# Design review: a minibinder against a bacterial HNH endonuclease

The starting design was a 68-residue helical minibinder set against a bacterial HNH endonuclease, of which the sequence below may cover only one domain. All structures and binding effects described here were predicted by computation, and none was measured.

Target: MPRTKKPLTKSQLGKKLDEAWSLAVKIRAGYKCEVCGKMDTLNSHHIVGRRNRMVRWDLRNGVCVCVKHHKFGIESFHEDPLWAKEWLEDKRWEDYAYLYMAKNQIKKWTLEDMEEQLAKLKKIIDNNLCEGYS

Starting design: SRESTAQLYEIMAYFIENGRRYFTDRVIREQRALLSEARNEPDDERARALYRRLFRKFLRELDIGMRQ

Predicted starting complex, target first:
């Protein structure tokens, strides 16, 4: 009998994409907070919120951050939007410019699109290299 | 990884066209002049610096224009 492997649903692919994206963001950052270099308890933050499907799984939309710079208080992406804007304009201005344009566009993800993006993210993970993030 | 300078050109051109209603003709001319200067700059790092300057100018002018 031929081996049968059911195609993944969009929901299953979306979950795999979220996981691969989060891991790829951390790998690109060398498992360090991009703000302070701390290596403990890292989060992959979406610059443009994850509900925006145009950029949800785009590495340019990710910042690897510790809990402090992710969630809490001064110099956090969640609580300090003026600081976050200035940090992005200074440290990630090319990604920020791209996202500023792309966030206003709509992408209808086919299964093929999702599989292609997943393959891209897995290649980055498998290479275990820090690609440039400018 | 960095955006290519061709991509930076396309991004900045998009901003100028889609932000036009917030800008005076003088501001648009200044934006387009800087865009042209960046596109024609042969040194990659200087071109990127010009695109960065244009992006910062765009954001400032947009904030001002949206308040009016």
């Amino acid at each position: 009998m031929p081996r049968t492997k059911k195609p993944l649903t969009k929901s299953q692919l979306g979950k795999k994409l979220d996981e691969a994206w989060s891991l790829a963001v951390k790998i690109r950052a060398g498992y360090k907070c991009e703000v302070c270099g701390k290596m403990d308890t890292l989060n992959s933050h979406h610059i443009v919120g994850r509900r925006n499907r145009m950029v949800r799984w785009d590495l340019r939309n990710g910042v690897c951050v510790c809990v402090k710079h992710h969630k809490f208080g001064i110099e956090s992406f969640h609580e300090d939007p003026l600081w976050a804007k200035e940090w992005l304009e200074d440290k990630r201005w090319e990604d920020y410019a791209y996202l500023y344009m792309a966030k206003n566009q709509i992408k209808k993800w086919t299964l093929e699109d999702m599989e292609e993006q997943l393959a891209k993210l897995k290649k980055i993970i498998d290479n275990n290299l820090c690609e440039g993030y400018s | 990884s960095r955006e290519s300078t061709a991509q930076l050109y396309e991004i900045m051109a998009y901003f100028i066209e889609n932000g036009r209603r917030y800008f005076t003709d003088r501001v648009i001319r200044e934006q387009r002049a800087l865009l042209s200067e960046a596109r024609n700059e042969p040194d990659d790092e200087r071109a990127r610096a010009l695109y960065r300057r244009l992006f910062r100018k765009f954001l400032r002018e947009l904030d001002i224009g949206m308040r009016q």

The binder lay with helices 1 and 3 against a largely helical stretch of the target, from E89 to N104. From helix 1, L8, I11, Y14 and F15 covered a patch formed by target W93, E94, A97, Y98, Y100 and M101. From helix 3, F55, L59 and L62 met target E89, Y96, A97 and Y100, while R48 and R52 formed salt bridges with target E94 and D90, respectively. In the binder's N-terminal loop, E3 paired with target R60.

Each trial made one swap in the parent sequence, meaning the best binder design up to that point.

## The N-terminal loop and helix 3

Trial 1 evaluated E3→R, and the result was predicted to bind far more loosely than the parent sequence. Besides its salt bridge to target R60, E3 had rested against target E94 and made a backbone hydrogen bond to it. The arginine variant could not be placed reliably. Repulsion from target R60 was a plausible cause, despite the acidic residues nearby.

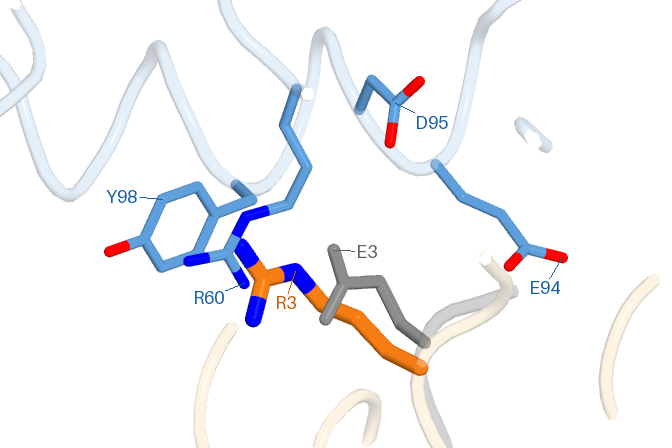
E3→R overlaid on the parent's pose near target R60, E94, D95 and Y98, with the old side chain gray, the new one orange and target residues blue. Only one of the repeated predictions is pictured each time, with dashes for its possible hydrogen bonds; a bond that most other predictions lack is treated as absent in the text.

In trial 2, the model indicated that R52→Y likely diminished binding. The helix 3 arginine had formed a salt bridge with target D90 and hydrogen bonds to the backbone of E89 and D90. Tyrosine kept only the packing against target W93. New contacts from binder F55 to target W93 and binder R56 to target E89 apparently did not make up for the lost polar links.

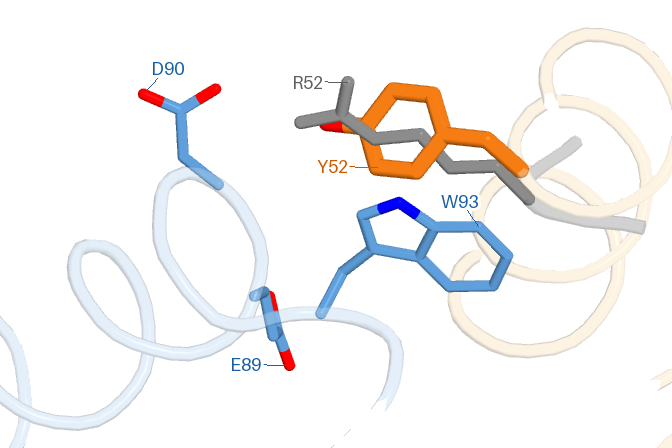
R52→Y beside target E89, D90 and W93.

In trial 3, L59→V made for a far worse predicted binder. Leucine had reached from helix 3 to target E89 and Y100, whereas the shorter valine only grazed K85 and E89. Binder R52 also lost its hydrogen bond to the target E89 backbone. Losing hold of both E89 and Y100 probably accounted for the drop.

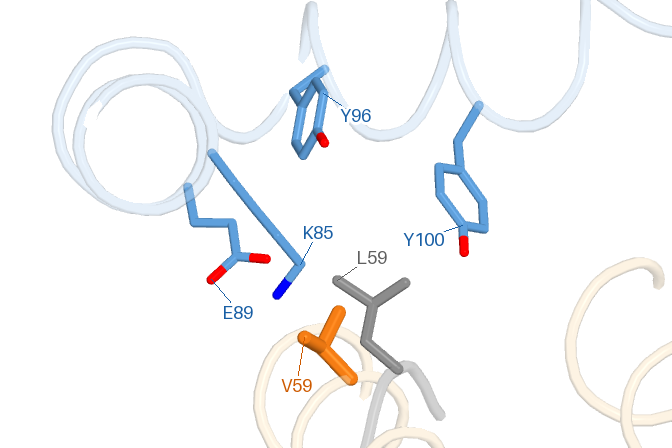
L59→V among target K85, E89, Y96 and Y100.

In trial 4, computed binding by the E3→L variant surpassed that of the parent sequence, and the swap was carried forward. Leucine gave up the salt bridge but packed against target R60 and E94 and kept the backbone hydrogen bond to E94. Binder S1 gained a backbone hydrogen bond to target R60. The swap also removed a negative charge from beside target D95, so nonpolar packing may have suited this patch of mixed charges better than either charge did.

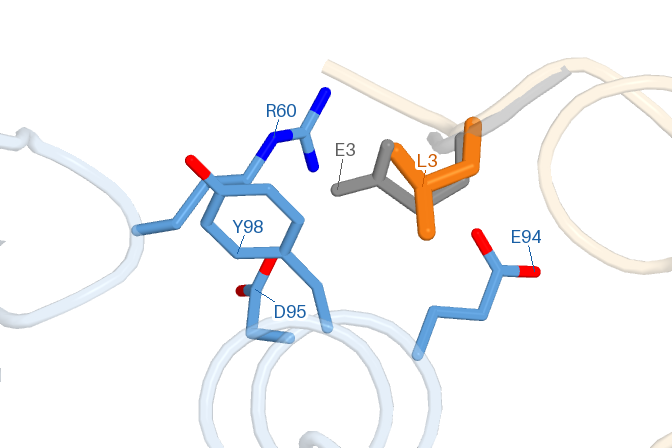
E3→L beside target R60, E94, D95 and Y98.

Trial 5 checked R52→Y in silico with L3 in place, and it looked like a large downgrade. Tyrosine again lay against target W93 without replacing arginine's bonds to E89 and D90. Binder F55 again picked up target W93, but this time R56 gained no salt bridge to offset the loss.

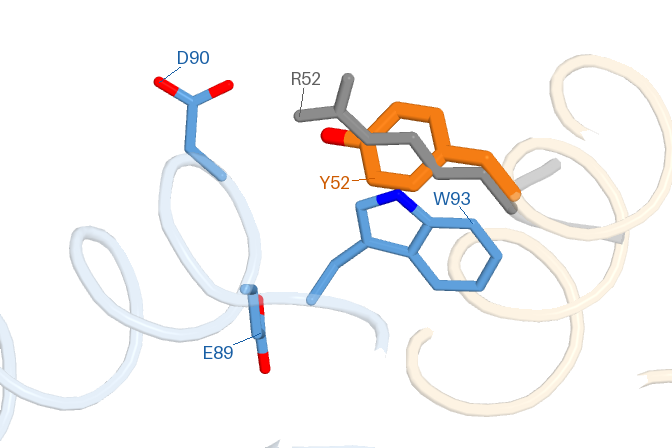
R52→Y in the L3 background, with target E89, D90 and W93.

What F55→Y did in trial 6 was sharply reduce predicted binding. Phenylalanine had sat against target Y96 and A97, while tyrosine met W93 and A97. Other contacts disappeared too: binder R2 with target E94, binder F15 with target M101, and binder R52 with the target E89 backbone. Making room for the added hydroxyl may have disturbed the wider interface.

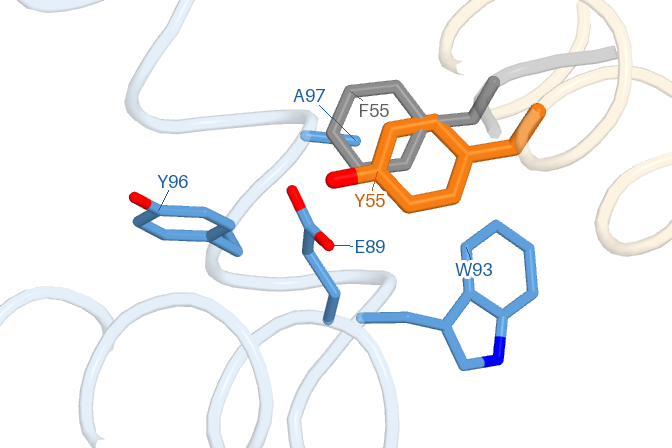
F55→Y among target E89, W93, Y96 and A97.

Trial 7 evaluated R52→W, which gave a far looser modelled binder than the parent sequence. Tryptophan kept the contact with target W93, and binder F55 gained one there, but the bonds to target E89 and D90 were gone. A larger ring was seemingly no substitute for polar anchoring.

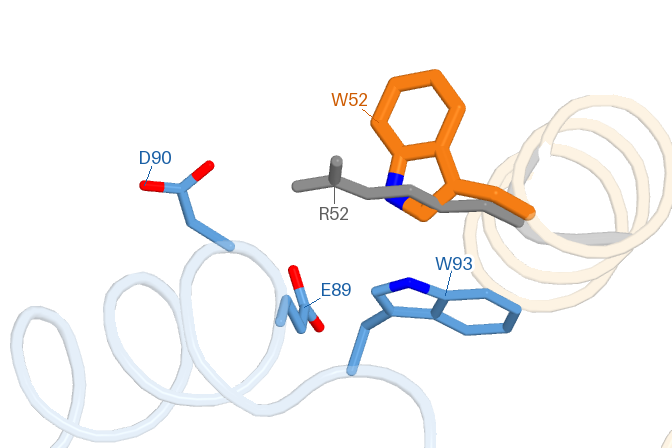
R52→W beside target E89, D90 and W93.

In trial 8, according to the model, L3→S likely weakened binding. Serine only brushed target E94, giving up leucine's packing on R60 and E94 and its backbone hydrogen bond. Binder S1 also lost its bond to target R60, which suggested that leucine's bulk helped seat the whole loop.

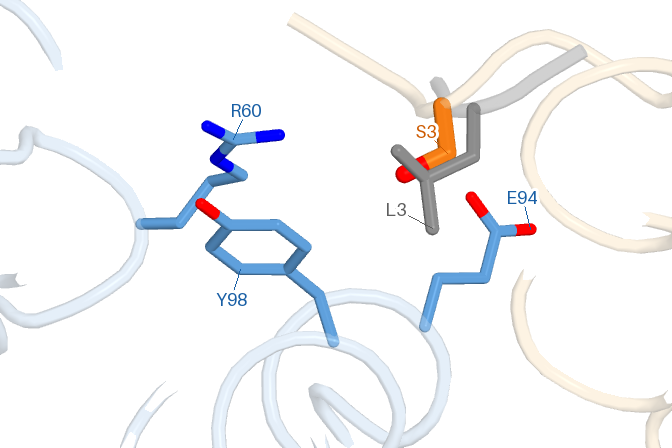
L3→S near target R60, E94 and Y98.

## The edges of the interface

In trial 9, G19→Y made for a better predicted binder and joined the parent sequence. Glycine at this helix 1 position had made no lasting contact, whereas tyrosine reached target N104 with a hydrogen bond. On helix 3, binder F58 gained packing against target Y100, and binder L59 against target Y96. The wider interface probably helped, and replacing a flexible glycine may also have steadied the helix.

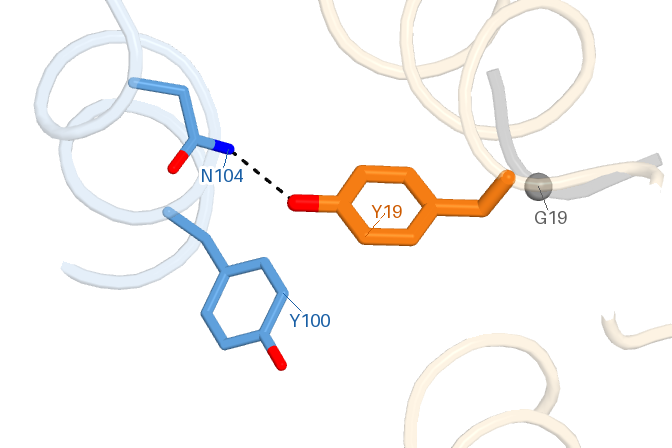
G19→Y with target Y100 and N104.

In trial 10, predicted binding by the S1→E variant resembled that of the parent sequence, so serine stayed. The backbone hydrogen bond to target R60 survived, as might be expected of a bond that needs no particular side chain. Binder F58 lost its contact with target Y100 at no evident cost.

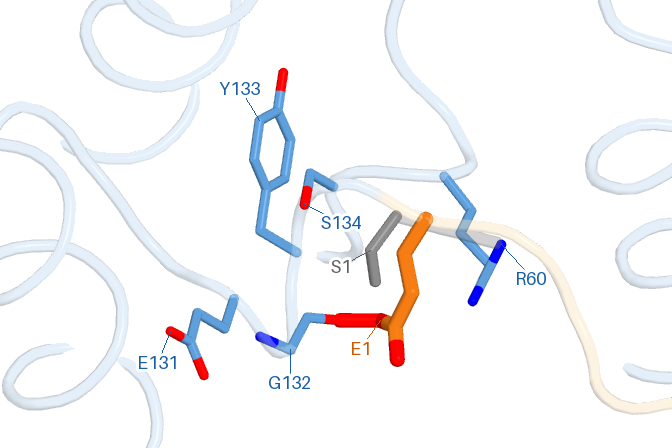
S1→E near target R60 and the stretch from E131 to S134.

Trial 11 checked R56→N in silico; it looked like a wash and was not kept. The helix 3 arginine had only skimmed target E89 in this parent, and asparagine made no consistent contact, so there was apparently little to lose.

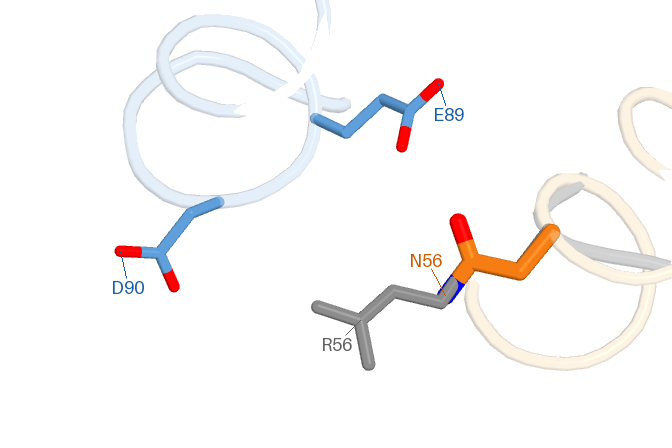
R56→N near target E89 and D90.

## The helical face from target E89 to M101

What F55→I did in trial 12 was greatly reduce expected binding. The phenylalanine ring had covered target Y96 and A97, and with isoleucine no dependable bound arrangement emerged. There were thus no new contacts to interpret, though a shorter, β-branched side chain may have been unable to fill the ring's place.

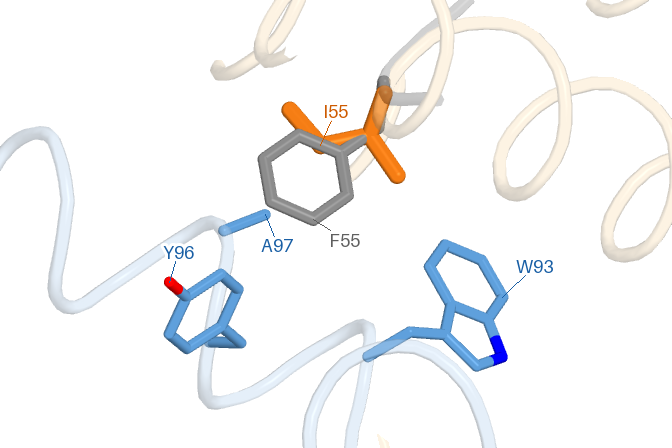
F55→I with target W93, Y96 and A97.

Trial 13 evaluated F15→L, which gave a tighter predicted binder than the parent sequence and was carried forward. Leucine let go of target A97 but stayed against Y100 and M101. Meanwhile binder Y19 gained packing on target Y100, and binder Y51 on target W93. The smaller helix 1 side chain may have allowed these rings to settle closer to the target.

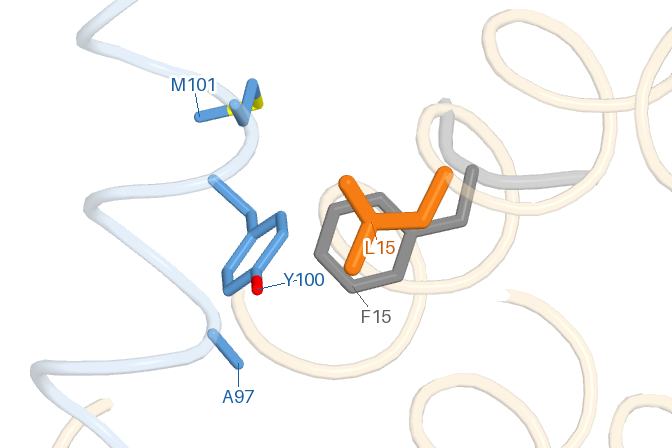
F15→L beside target A97, Y100 and M101.

In trial 14, the model suggested that L59→T likely had little effect on binding, and leucine was retained. Threonine lost target Y96 but still touched E89 and Y100, and it added a hydrogen bond to E89. Binder D63 also gained a salt bridge with target K85. These contacts could explain why threonine was tolerated when the similarly sized valine was not, although the two were tried in different parents.

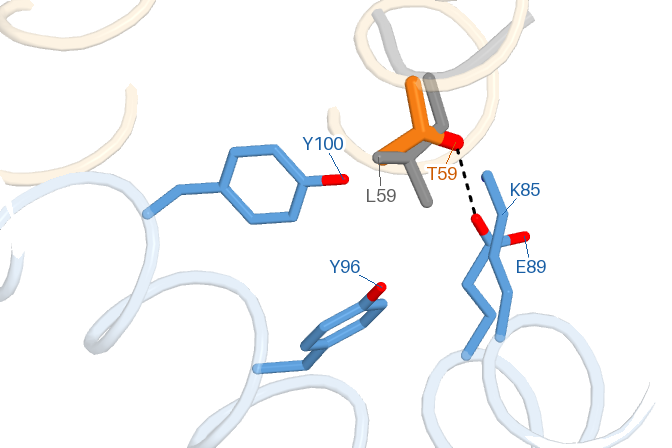
L59→T among target K85, E89, Y96 and Y100.

In trial 15, F55→Q made for a far worse computed binder. By now F55 lay against target W93, Y96, A97 and Y100. The variant was modelled in a different pose, with glutamine hydrogen-bonded to the backbone of target D126 and resting on L129 and C130. The move more likely reflected the loss of a nonpolar anchor than a useful second site.

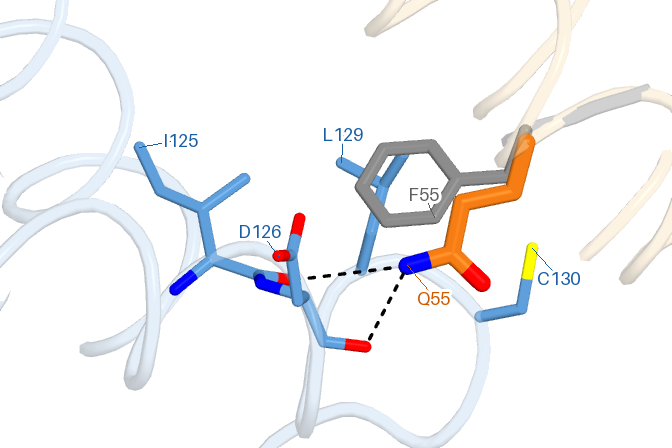
F55→Q with the old binder overlaid on the new pose, near target I125, D126, L129 and C130.

In trial 16, modelled binding by the R52→Y variant resembled that of the parent sequence, and arginine stayed. Tyrosine lost the salt bridge and hydrogen bond to target D90 and kept the packing on W93. Unlike in the earlier parents, it also hydrogen-bonded to the target E89 backbone. That polar link, perhaps helped by the broader packing elsewhere, may have made the swap tolerable.

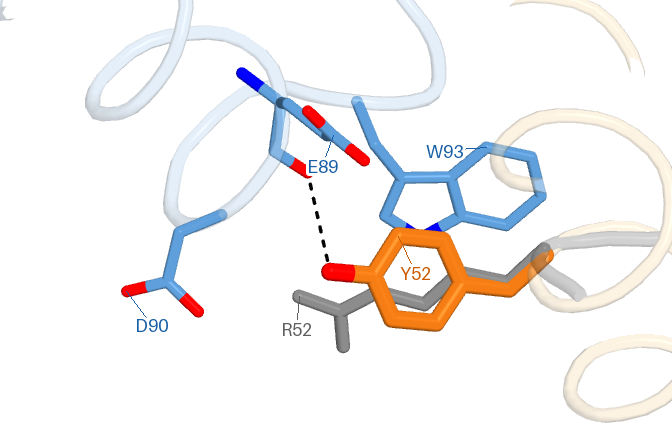
R52→Y in the L3, L15 and Y19 background, with target E89, D90 and W93.

Trial 17 checked L15→I in silico, and it looked like an even trade, so leucine remained. Both side chains lay against target Y100 and M101, suggesting that size and nonpolar character mattered more here than branching.

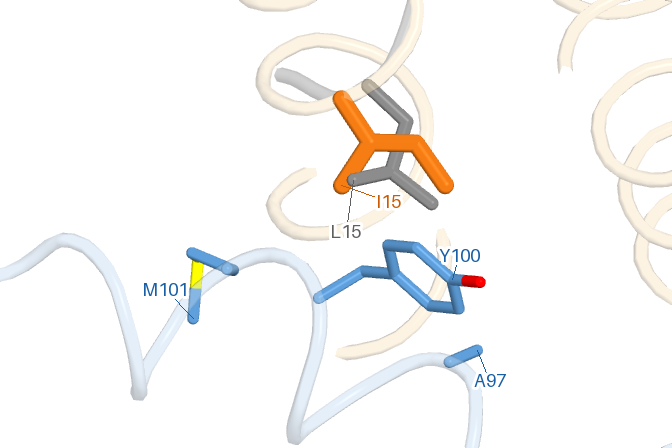
L15→I beside target A97, Y100 and M101.

## The interface as a whole

The best design carried E3→L + F15→L + G19→Y. It had a confidently modelled interface and was predicted to bind far better than the starting design.

Best design: SRLSTAQLYEIMAYLIENYRRYFTDRVIREQRALLSEARNEPDDERARALYRRLFRKFLRELDIGMRQ

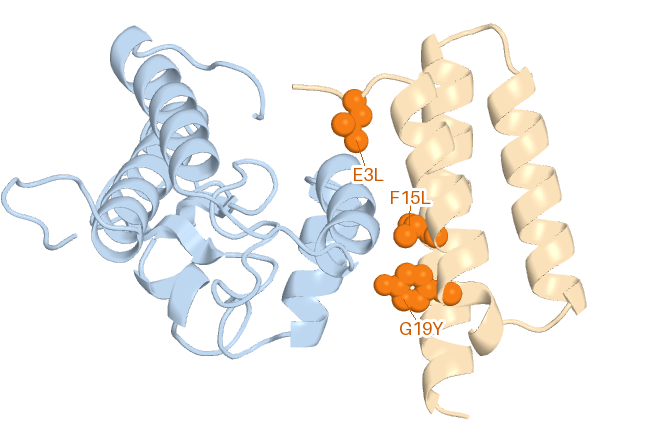
The whole complex, with the target pale blue, the binder pale orange and the side chains that differ from the start as orange spheres.

The predictions favored a nonpolar core over target W93, Y96, A97, Y100 and M101. Binder position 55 was the least forgiving of those tested: it needed phenylalanine, with tyrosine, isoleucine and glutamine all faring far worse. Position 15 did best with leucine or isoleucine. Position 59 appeared to need contact with target E89 and Y100, which leucine and threonine supplied and valine largely lost.

Around that core, the predictions favored tyrosine at binder position 19, reaching target Y100 and N104, and leucine at position 3, against target R60 and E94. Arginine was the dependable choice at position 52, facing target D90, while positions 1 and 56 each tolerated the one swap tried. The changes to avoid, on this computed evidence, were a charged or small side chain at position 3, especially arginine, replacement of F55, and any ring at position 52 that left no polar link to target E89 or D90.